A binder for this site has to satisfy two kinds of surface at once. Part of the patch is greasy, built from prolines, methionines and other nonpolar side chains beside glycine-rich loops. Around it sit arginines and acids, which reward a partner of opposite charge and penalize one of like charge. The target was an ester cyclase from Actinomycetes, and the binder was an antibody Fv, with heavy chain HC and light chain LC. Every structure, contact and outcome described here was predicted by computation; none was measured in an experiment. Residues are numbered sequentially along each chain as shown.

Target sequence: MEVLDGLYRRWLFEVWNGDFGVTGQILAPDFTGHWPNLEVRGPAEAADQVRRSHEYFTGVRTSLDVGPVIDGSGGDGMVAAGWSFHGAYRGGIPGATAEPGTPVSFRGQDIFRARDGRFAEYWVVSDVMGMMTALGALG

Starting binder, both chains: VH: QVQLQQSGAELVKPGASVKLSCKASGYGGIIDATYWVKQRPGQGLEWIGEIIWYIGKTNFNEKFKSKATLTVDKSSSTAYMQLSSLTSEDSAVYYCTRGAFEMYWGQGTLVTVSA VL: DIQMTQSPASLSVSVGETVTITCRASENIKNVLAWYQQKQGKSPQLLVYAADILKDGVPSRFSGSGSGTQYSLKINSLQSEDFGSYYCQHGYRPPYTFGGGTKLEIK

Computed backbone of the complex, before any changes:
């Protein structure tokens, strides 16, 4: 419980706060991440995926809204949580009409599977459509 | 990692059409568009237009609106640009780009329009 | 359409010198501006985005600055690999026009 809670809080607050190298410490070398329409393999690719969000937004911070809910013990088990993303738009999203500097927030949910004190598999959904609508990117 | 592979050089006659392709590998995610850029020999860069993958919308530089047609095939991660009614003014290298602020560029496709 | 006026069109300089290239937009582009380097026979490569953010892997001798309608790219202590052409481009609203380019040549 304490191990998995700590891993999740490092993901949500350290990695998403811009300390992208933390993925090498909390994700397994054979990590598989399931983003919508994208499969990510290994800690380096996971770090790159999070970093790309910082290219569109400045002032990125996250909040933990639900959980984490943990089923397991030691370094093994499942973690589920609901979160919010906050940032200010930089520009550069295709089709967007929002001015640079526009504040944006949206919600999402994480599911992780942990093995031997590290996250080995990850599923995420987020309200990207809500975010894109708020920025005027959907026409 | 991310690579944009463009189709090979084209030698075509005036009045013909040509369809250029741009296939991505290692690139993914929902926020996506392909931009196309023209460069005549010894000249600067001209933005032709964009296709926004998630809504299918196109925007063009007005200069190219009747010249270029943009499409995508999401299943193969490939963008296409068709150039119609070719003239010698269309002889150029054509680049595709993807990512924020044109982070990724293809290698370019040379189109030569010659009688 | 937003016009980008880039200057100078060319420079002849020596290794070790500092150069500044400027772009003026015909209207406020809210820092949605990129700088590219193009070496002869190659695709352009991104150097700077959002006016002043250096792309990962670009040497720190490059820097971008500006706001509103006035933007600059500075190259400190020029190296032999820096010769080539440089372009600005705005990304504020379509069409996303380029500046006319700056050819940087060895003196």
């Amino acid at each position: 419980m304490e191990v998995l809670d700590g891993l999740y809080r490092r993901w949500l607050f350290e990695v998403w706060n811009g300390d992208f190298g933390v993925t090498g410490q909390i994700l397994a070398p054979d990590f598989t991440g399931h983003w919508p329409n994208l499969e990510v393999r290994g800690p380096a690719e996971a770090a790159d995926q999070v970093r790309r969000s910082h290219e569109y937004f400045t002032g990125v911070r996250t909040s933990l809204d639900v959980g984490p809910v943990i089923d397991g013990s030691g370094g093994d088990g499942m973690v589920a949580a609901g979160w919010s993303f906050h940032g200010a738009y930089r520009g550069g999203i295709p089709g967007a009409t929002a001015e640079p500097g526009t504040p944006v927030s949206f919600r999402g949910q994480d599911i992780f599977r942990a093995r031997d004190g590290r996250f080995a598999e990850y599923w995420v959904v987020s309200d990207v459509m809500g975010m894109m609508t708020a920025l005027g990117a959907l026409g | 990692q991310v690579q944009l592979q463009q189709s090979g050089a084209e030698l075509v006659k005036p009045g013909a059409s040509v369809k250029l392709s741009c296939k991505a590998s290692g690139y993914g995610g929902i926020i996506d568009a392909t931009y196309w850029v023209k460069q005549r020999p010894g000249q600067g860069l001209e933005w032709i237009g964009e296709i926004i993958w998630y809504i299918g919308k196109t925007n063009f530089n007005e200069k190219f609106k009747s010249k270029a047609t943009l499409t995508v095939d999401k299943s193969s991660s490939t963008a296409y640009m068709q150039l119609s009614s070719l003239t010698s003014e269309d002889s150029a290298v054509y680049y595709c780009t993807r990512g924020a602020f044109e982070m990724y560029w293809g290698q370019g496709t040379l189109v030569t329009v010659s009688a | 359409d937003i016009q980008m006026t880039q200057s100078p069109a060319s420079l002849s300089v020596s290794v070790g010198e500092t150069v500044t290239i400027t772009c003026r937009a015909s209207e406020n582009i809210k820092n949605v501006l990129a700088w590219y380097q193009q070496k002869q026979g190659k695709s352009p490569q991104l150097l700077v985005y959002a006016a002043d953010i250096l792309k990962d892997g670009v040497p720190s001798r490059f820097s971008g600055s500006g706001s509103g309608t006035q933007y600059s790219l500075k190259i400190n202590s020029l190296q032999s690999e820096d010769f080539g052409s440089y372009y600005c481009q705005h990304g504020y609203r379509p069409p996303y026009t380029f500046g006319g380019g700056t050819k940087l040549e060895i003196k």

In the starting model, HC I30, I31, A33, I52, Y54 and I55 covered the target's greasy side, around I93, P94, V128, M132 and L138. The side chain of Y54 also hydrogen-bonded to the backbone of P94. HC A100 sat against the target's Y56, and HC F101 against G91 and G92. On the light chain, K30 formed a salt bridge with the target's E99, Y92 hydrogen-bonded to the same acid, V32 lay on P100, and Y49 lay on E55.

The first design combined HC A100R, in CDR-H3, with LC K30Q, in CDR-L1. The predicted outcome of this pair for engagement of the target was a large loss, and the working design stayed as it was. Before the edits, A100 packed against Y56 and K30 held its salt bridge with E99 while touching P100. Afterwards the model could not place either new side chain with confidence. Glutamine is neutral, so it could not have kept the salt bridge, which may be part of the reason; the pair does not show which edit did the harm.

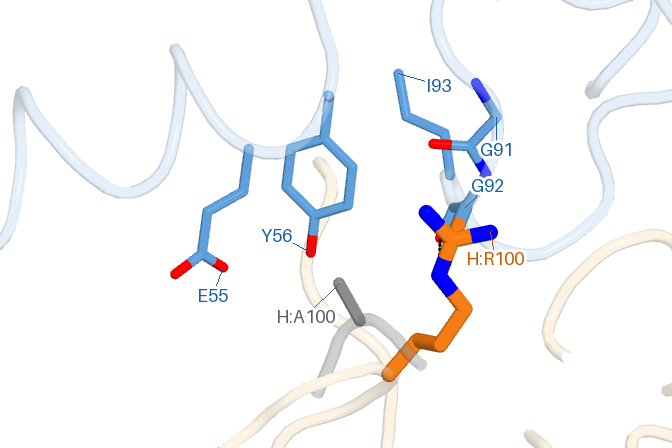
HC A100R near the target's E55, Y56, G91, G92 and I93, with the old side chain in gray, the new one in orange and the target's residues in blue. Throughout, dashed lines are the polar contacts of just the one model drawn; the text goes by what most predictions agree on, which may be fewer bonds.

The next design carried a single edit in CDR-H2, HC I52F. With it made, binding to the target would probably be badly compromised, and the edit was dropped. I52 had rested on the target's P94, one nonpolar side chain against another. F52 had no reliable modelled position. Phenylalanine is also nonpolar, so greasiness alone was not the issue; its larger ring may have been hard to fit without any new polar contact in return.

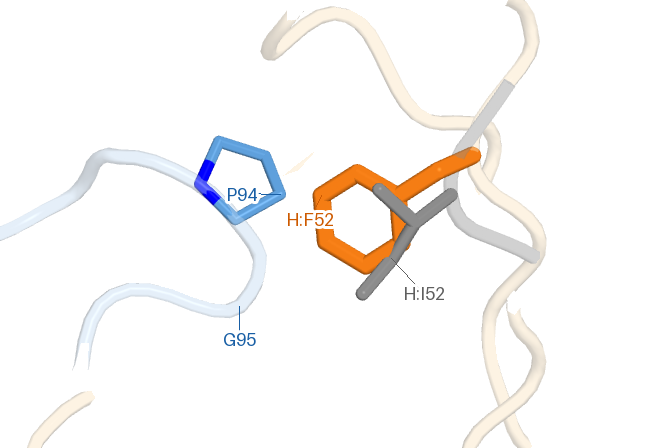
HC I52F laid onto the earlier design's pose, beside the target's P94 and G95.

Two CDR-H3 edits came next, HC F101L and HC Y104W. The double variant was a drop, predicted to bind the target worse, and the working design did not change. F101 had packed on G91 and G92, whereas L101 only grazed G92. Y104 had made slight contact with the target's R52, and W104 made no lasting contact at all. Losing the flat aromatic ring at 101 plausibly cost surface against the glycines, though the change at 104 came with it.

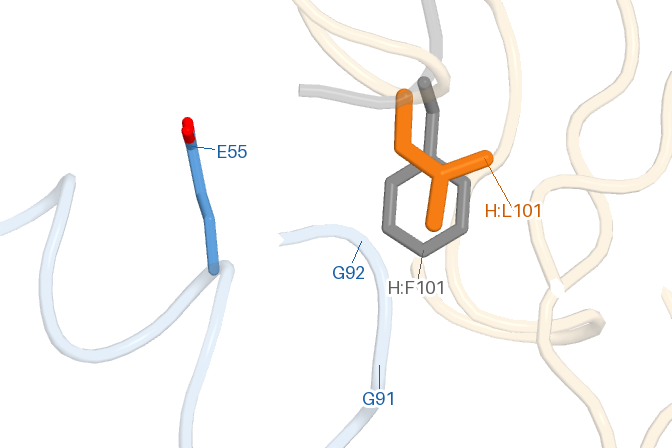
HC F101L beside the target's E55, G91 and G92.

HC A100L was then paired with LC Y92P, which is in CDR-L3. The predicted outcome for engagement was a loss, so neither edit was kept. L100 packed on G92 instead of Y56. On the light chain, Y92 had hydrogen-bonded to E99 and packed on it; P92 gave that up for faint contact with A96. HC E102 gained a salt bridge with the target's R52, but HC R98 came close to that same arginine, like charge to like. Proline's side chain has no polar group to offer E99, a likely contributor that the pairing leaves unproven.

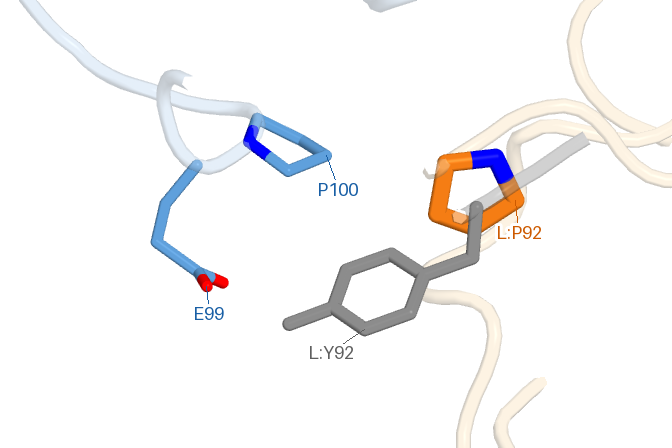
LC Y92P beside the target's E99 and P100.

The next design changed one CDR-L1 residue, LC V32D. This edit would probably leave binding badly compromised, and it was not carried forward. V32 had packed on the target's P100, and D32 could not be placed with confidence. The likely reason is polarity: the edit swapped a nonpolar side chain for a charged one where the neighbor was a nonpolar proline.

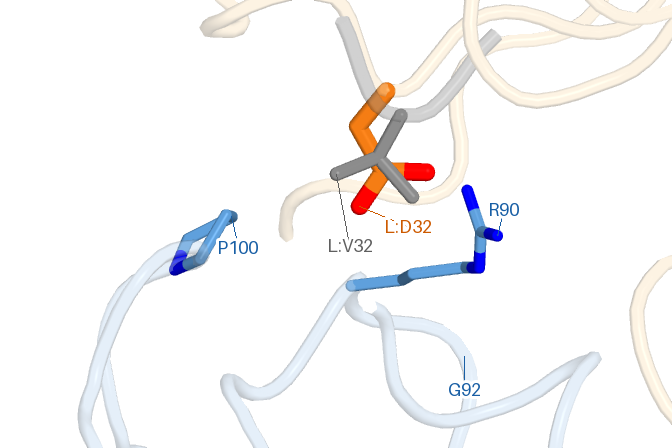
LC V32D laid onto the earlier design's pose, near the target's R90, G92 and P100.

Two CDR-L2 edits followed together, LC I53V and LC D56Q. The double variant was a keeper, predicted to bind the target better, and it became the working design. Position 53 brushed the target's R90 both before and after. At 56 the contact changed clearly: D56 had only just touched R51, while Q56 packed on it and hydrogen-bonded to it. The longer glutamine probably reached the arginine better, even without a negative charge, though I53V cannot be ruled out as a contributor.

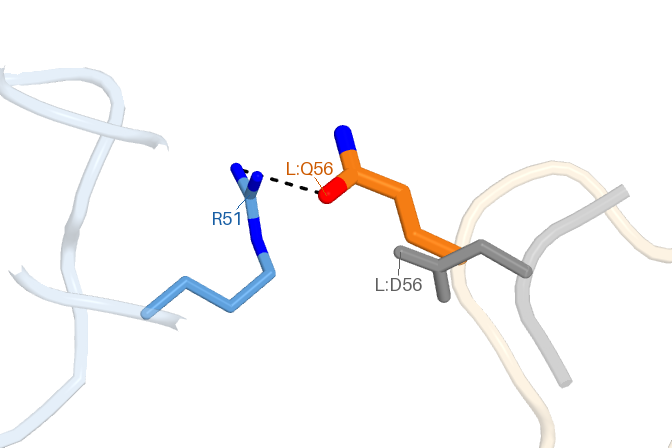
LC D56Q beside the target's R51.

HC E102R, in CDR-H3, was the next edit. Its outcome for engagement of the target was a predicted improvement, and R102 was carried forward. Neither E102 nor R102 made a steady contact with the target, so the modelled interface does not explain the gain. The edit reversed the charge at this position, but whether that mattered remains open.

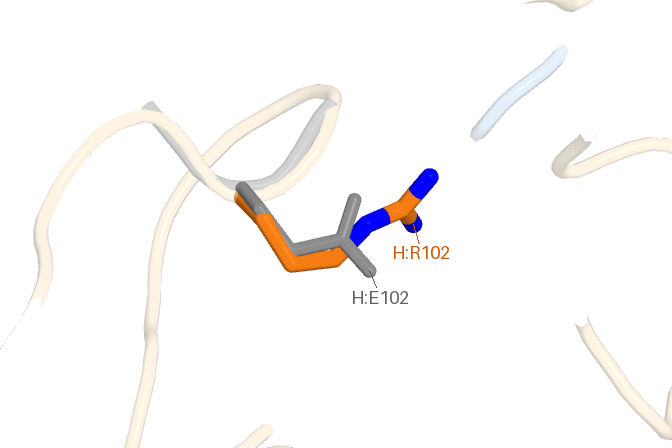
HC E102R, with no target residue close enough to be drawn.

HC A33M, in CDR-H1, was then combined with LC V53A, in CDR-L2. If both were made, binding would probably be compromised, and the working design kept A33 and V53. M33 still packed on P94, as A33 had, and position 53 still only brushed R90. The losses came nearby: HC I52 no longer packed on P94, and HC Y54 lost both its hydrogen bond to the P94 backbone and its packing on M132. HC Y27 gained contact with R52, and I30 and I31 with M131. The bulk of methionine may have pushed its neighbors aside.

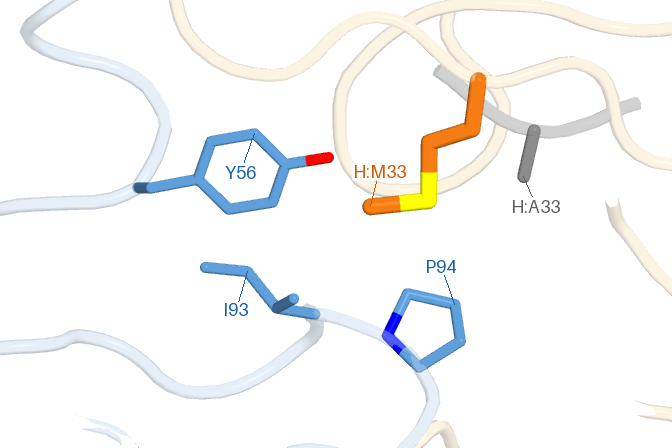
HC A33M beside the target's Y56, I93 and P94.

The next design tested HC F101W on its own. The variant was no gain and no loss by prediction, so F101 stayed. In the working design F101 made only light contact with E55 and G91. W101 packed on G91, and its side chain hydrogen-bonded to the backbone of E55. The two rings appeared interchangeable here, and the extra contacts did not register as better predicted binding.

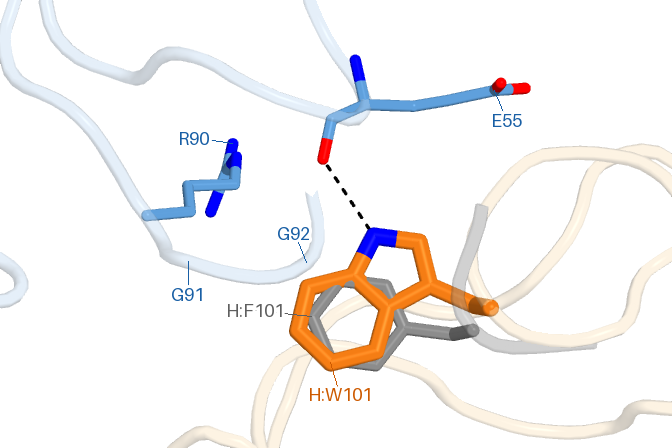
HC F101W beside the target's E55, R90, G91 and G92.

HC T34S, in CDR-H1, was a small edit, removing one methyl group. The predicted outcome for engagement was no change, and T34 was retained. Neither side chain had a steady contact with the target, which fits the flat result.

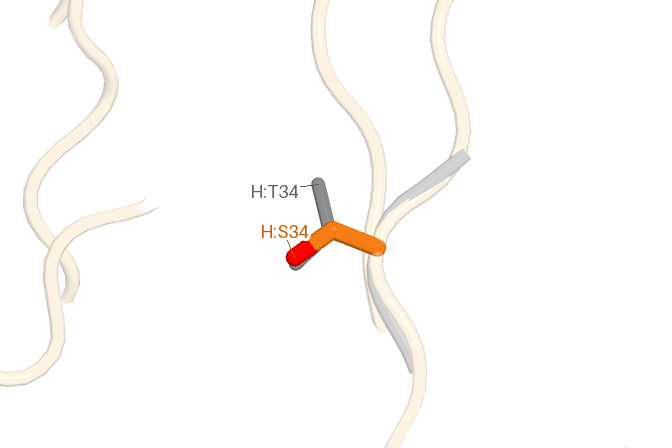
HC T34S, with no target residue close enough to be drawn.

Two light-chain positions were then edited together, LC V32P and LC Y92L. Binding would probably be badly compromised, and both edits were dropped. V32 had packed on G91 and P100; P32 kept only P100. Y92 had packed on E99 and P100 and hydrogen-bonded to E99, while L92 just touched P100. HC F101 gained packing on G92. Leucine has no polar group to replace the tyrosine's bond to E99, a plausible cause, although V32P may have shared in it.

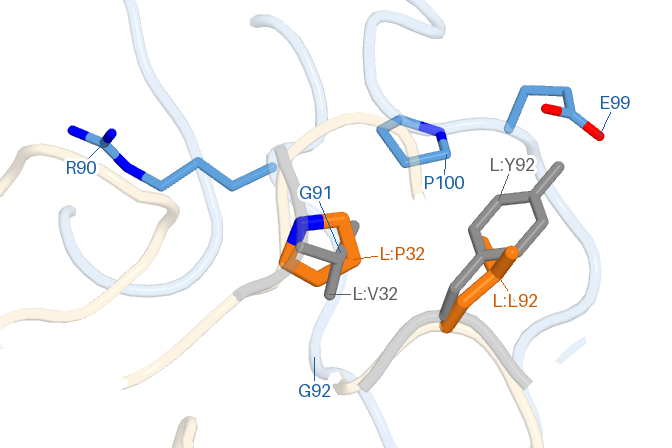
LC V32P and LC Y92L near the target's R90, G91, G92, E99 and P100.

HC M103K, in CDR-H3, came with LC A50G, in CDR-L2. The pair was a keeper, predicted to bind the target better, and it became the working design. M103 had already packed on the target's E55; K103 kept that packing and added a salt bridge. Position 50 only brushed R90 before and after. HC F101 and LC Y49 now packed on R90 too. Opposite charges at 103 and E55 offer the likeliest reason, though the glycine edit was never tested apart.

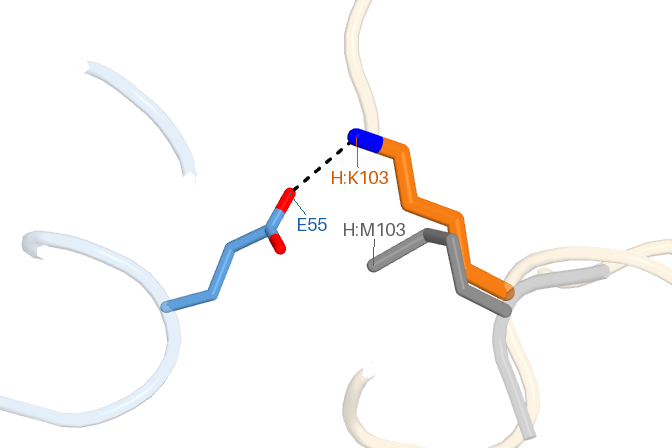
HC M103K beside the target's E55.

HC Y35V, in CDR-H1, was joined with HC I55T, in CDR-H2. The predicted outcome for engagement was no change, and neither edit was carried forward. Y35 had touched G92 and P94 only lightly, and V35 lost even that. At 55, both isoleucine and threonine packed on the target's L138. Threonine's remaining methyl group may have been enough to hold that contact.

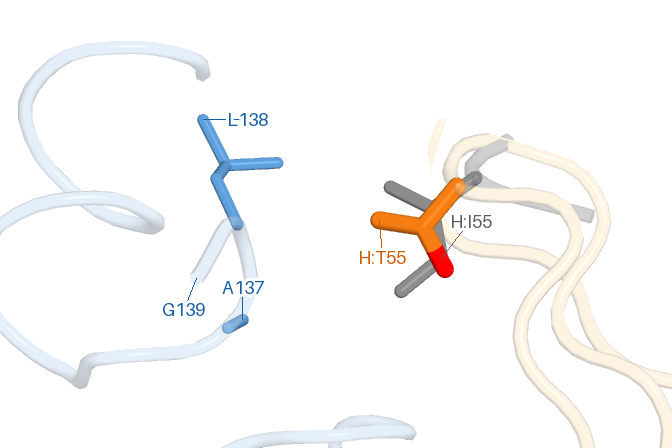
HC I55T beside the target's A137, L138 and G139.

HC I52Y was next paired with LC Y92R. Binding would probably be untouched by the two together, and the working design stood. Y52 packed on P94 and M132 and hydrogen-bonded to the P94 backbone, while Y54 lost that same bond along with its packing on M132 and L138. On the light chain, R92 exchanged the hydrogen bond to E99 for a salt bridge and still packed on P100. The new contacts may simply have balanced those lost.

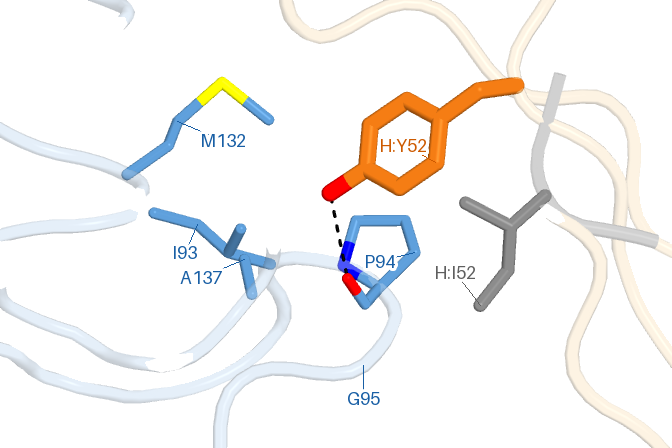
HC I52Y beside the target's I93, P94, G95, M132 and A137.

The design after that made one edit to a light-chain framework residue, LC Y49R. The variant was a clear drop, predicted to bind the target far worse, and Y49 stayed. Y49 had packed on E55 and R90. R49 still packed on E55 but placed its positive charge close to that of R90, and this repulsion is the likely reason. HC Y54 also lost its contacts with P94, M132 and L138.

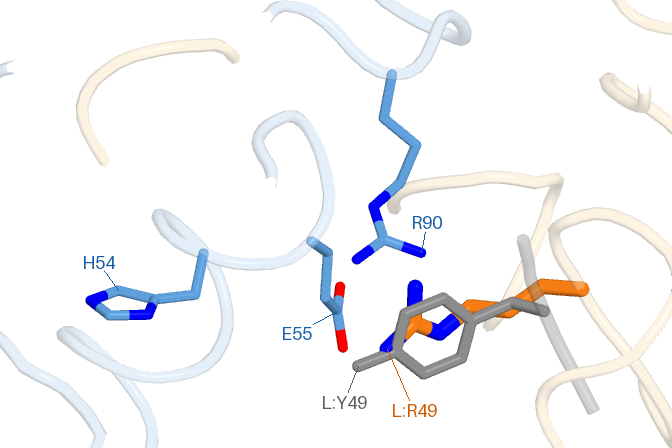
LC Y49R beside the target's H54, E55 and R90.

The best design overall was therefore the one carrying LC I53V, D56Q and A50G with HC E102R and M103K, predicted to be far better than the start.

Final binder, both chains: VH: QVQLQQSGAELVKPGASVKLSCKASGYGGIIDATYWVKQRPGQGLEWIGEIIWYIGKTNFNEKFKSKATLTVDKSSSTAYMQLSSLTSEDSAVYYCTRGAFRKYWGQGTLVTVSA VL: DIQMTQSPASLSVSVGETVTITCRASENIKNVLAWYQQKQGKSPQLLVYGADVLKQGVPSRFSGSGSGTQYSLKINSLQSEDFGSYYCQHGYRPPYTFGGGTKLEIK

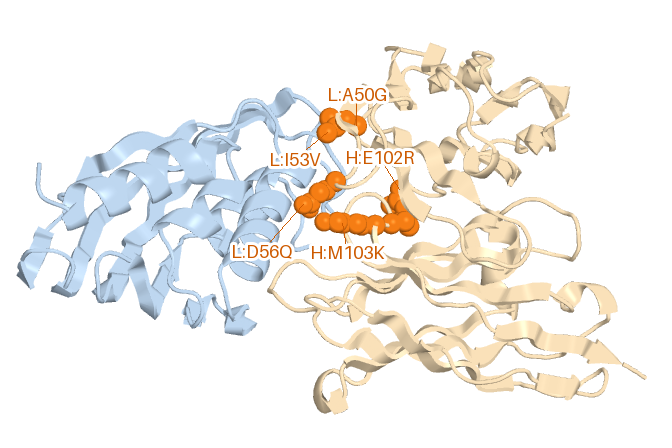
The whole final complex, with the target in pale blue, the binder in pale orange and the side chains that differ from the start as orange spheres.

Taken together, the predictions favored a nonpolar heavy-chain surface against I93, P94, V128, M132 and L138, supplied by I30, I31, A33, I52, Y54 and I55. Position 33 seemed to want a small side chain, though methionine was tried only alongside another edit. At 52, isoleucine suited P94 and phenylalanine did not; tyrosine was tolerated, but only as part of a pair. Y54 was worth protecting, since its contacts were disturbed in two of the losing designs, though also in one that broke even.

In CDR-H3, position 101 favored an aromatic ring, and lysine at 103 suited E55. Alanine at 100 was never bettered, but both replacements came with light-chain edits.

On the light chain, the predictions favored a nonpolar V32 against P100, a polar or positive side chain at 92 for E99, and K30 for the same acid, with the evidence at 30 and 92 coming only from paired edits. Glutamine at 56 appeared to suit R51, and tyrosine at 49 suited the space between E55 and R90. The things to avoid were a positive charge crowding R90, a negative one facing P100, and the loss of polar contact with E99.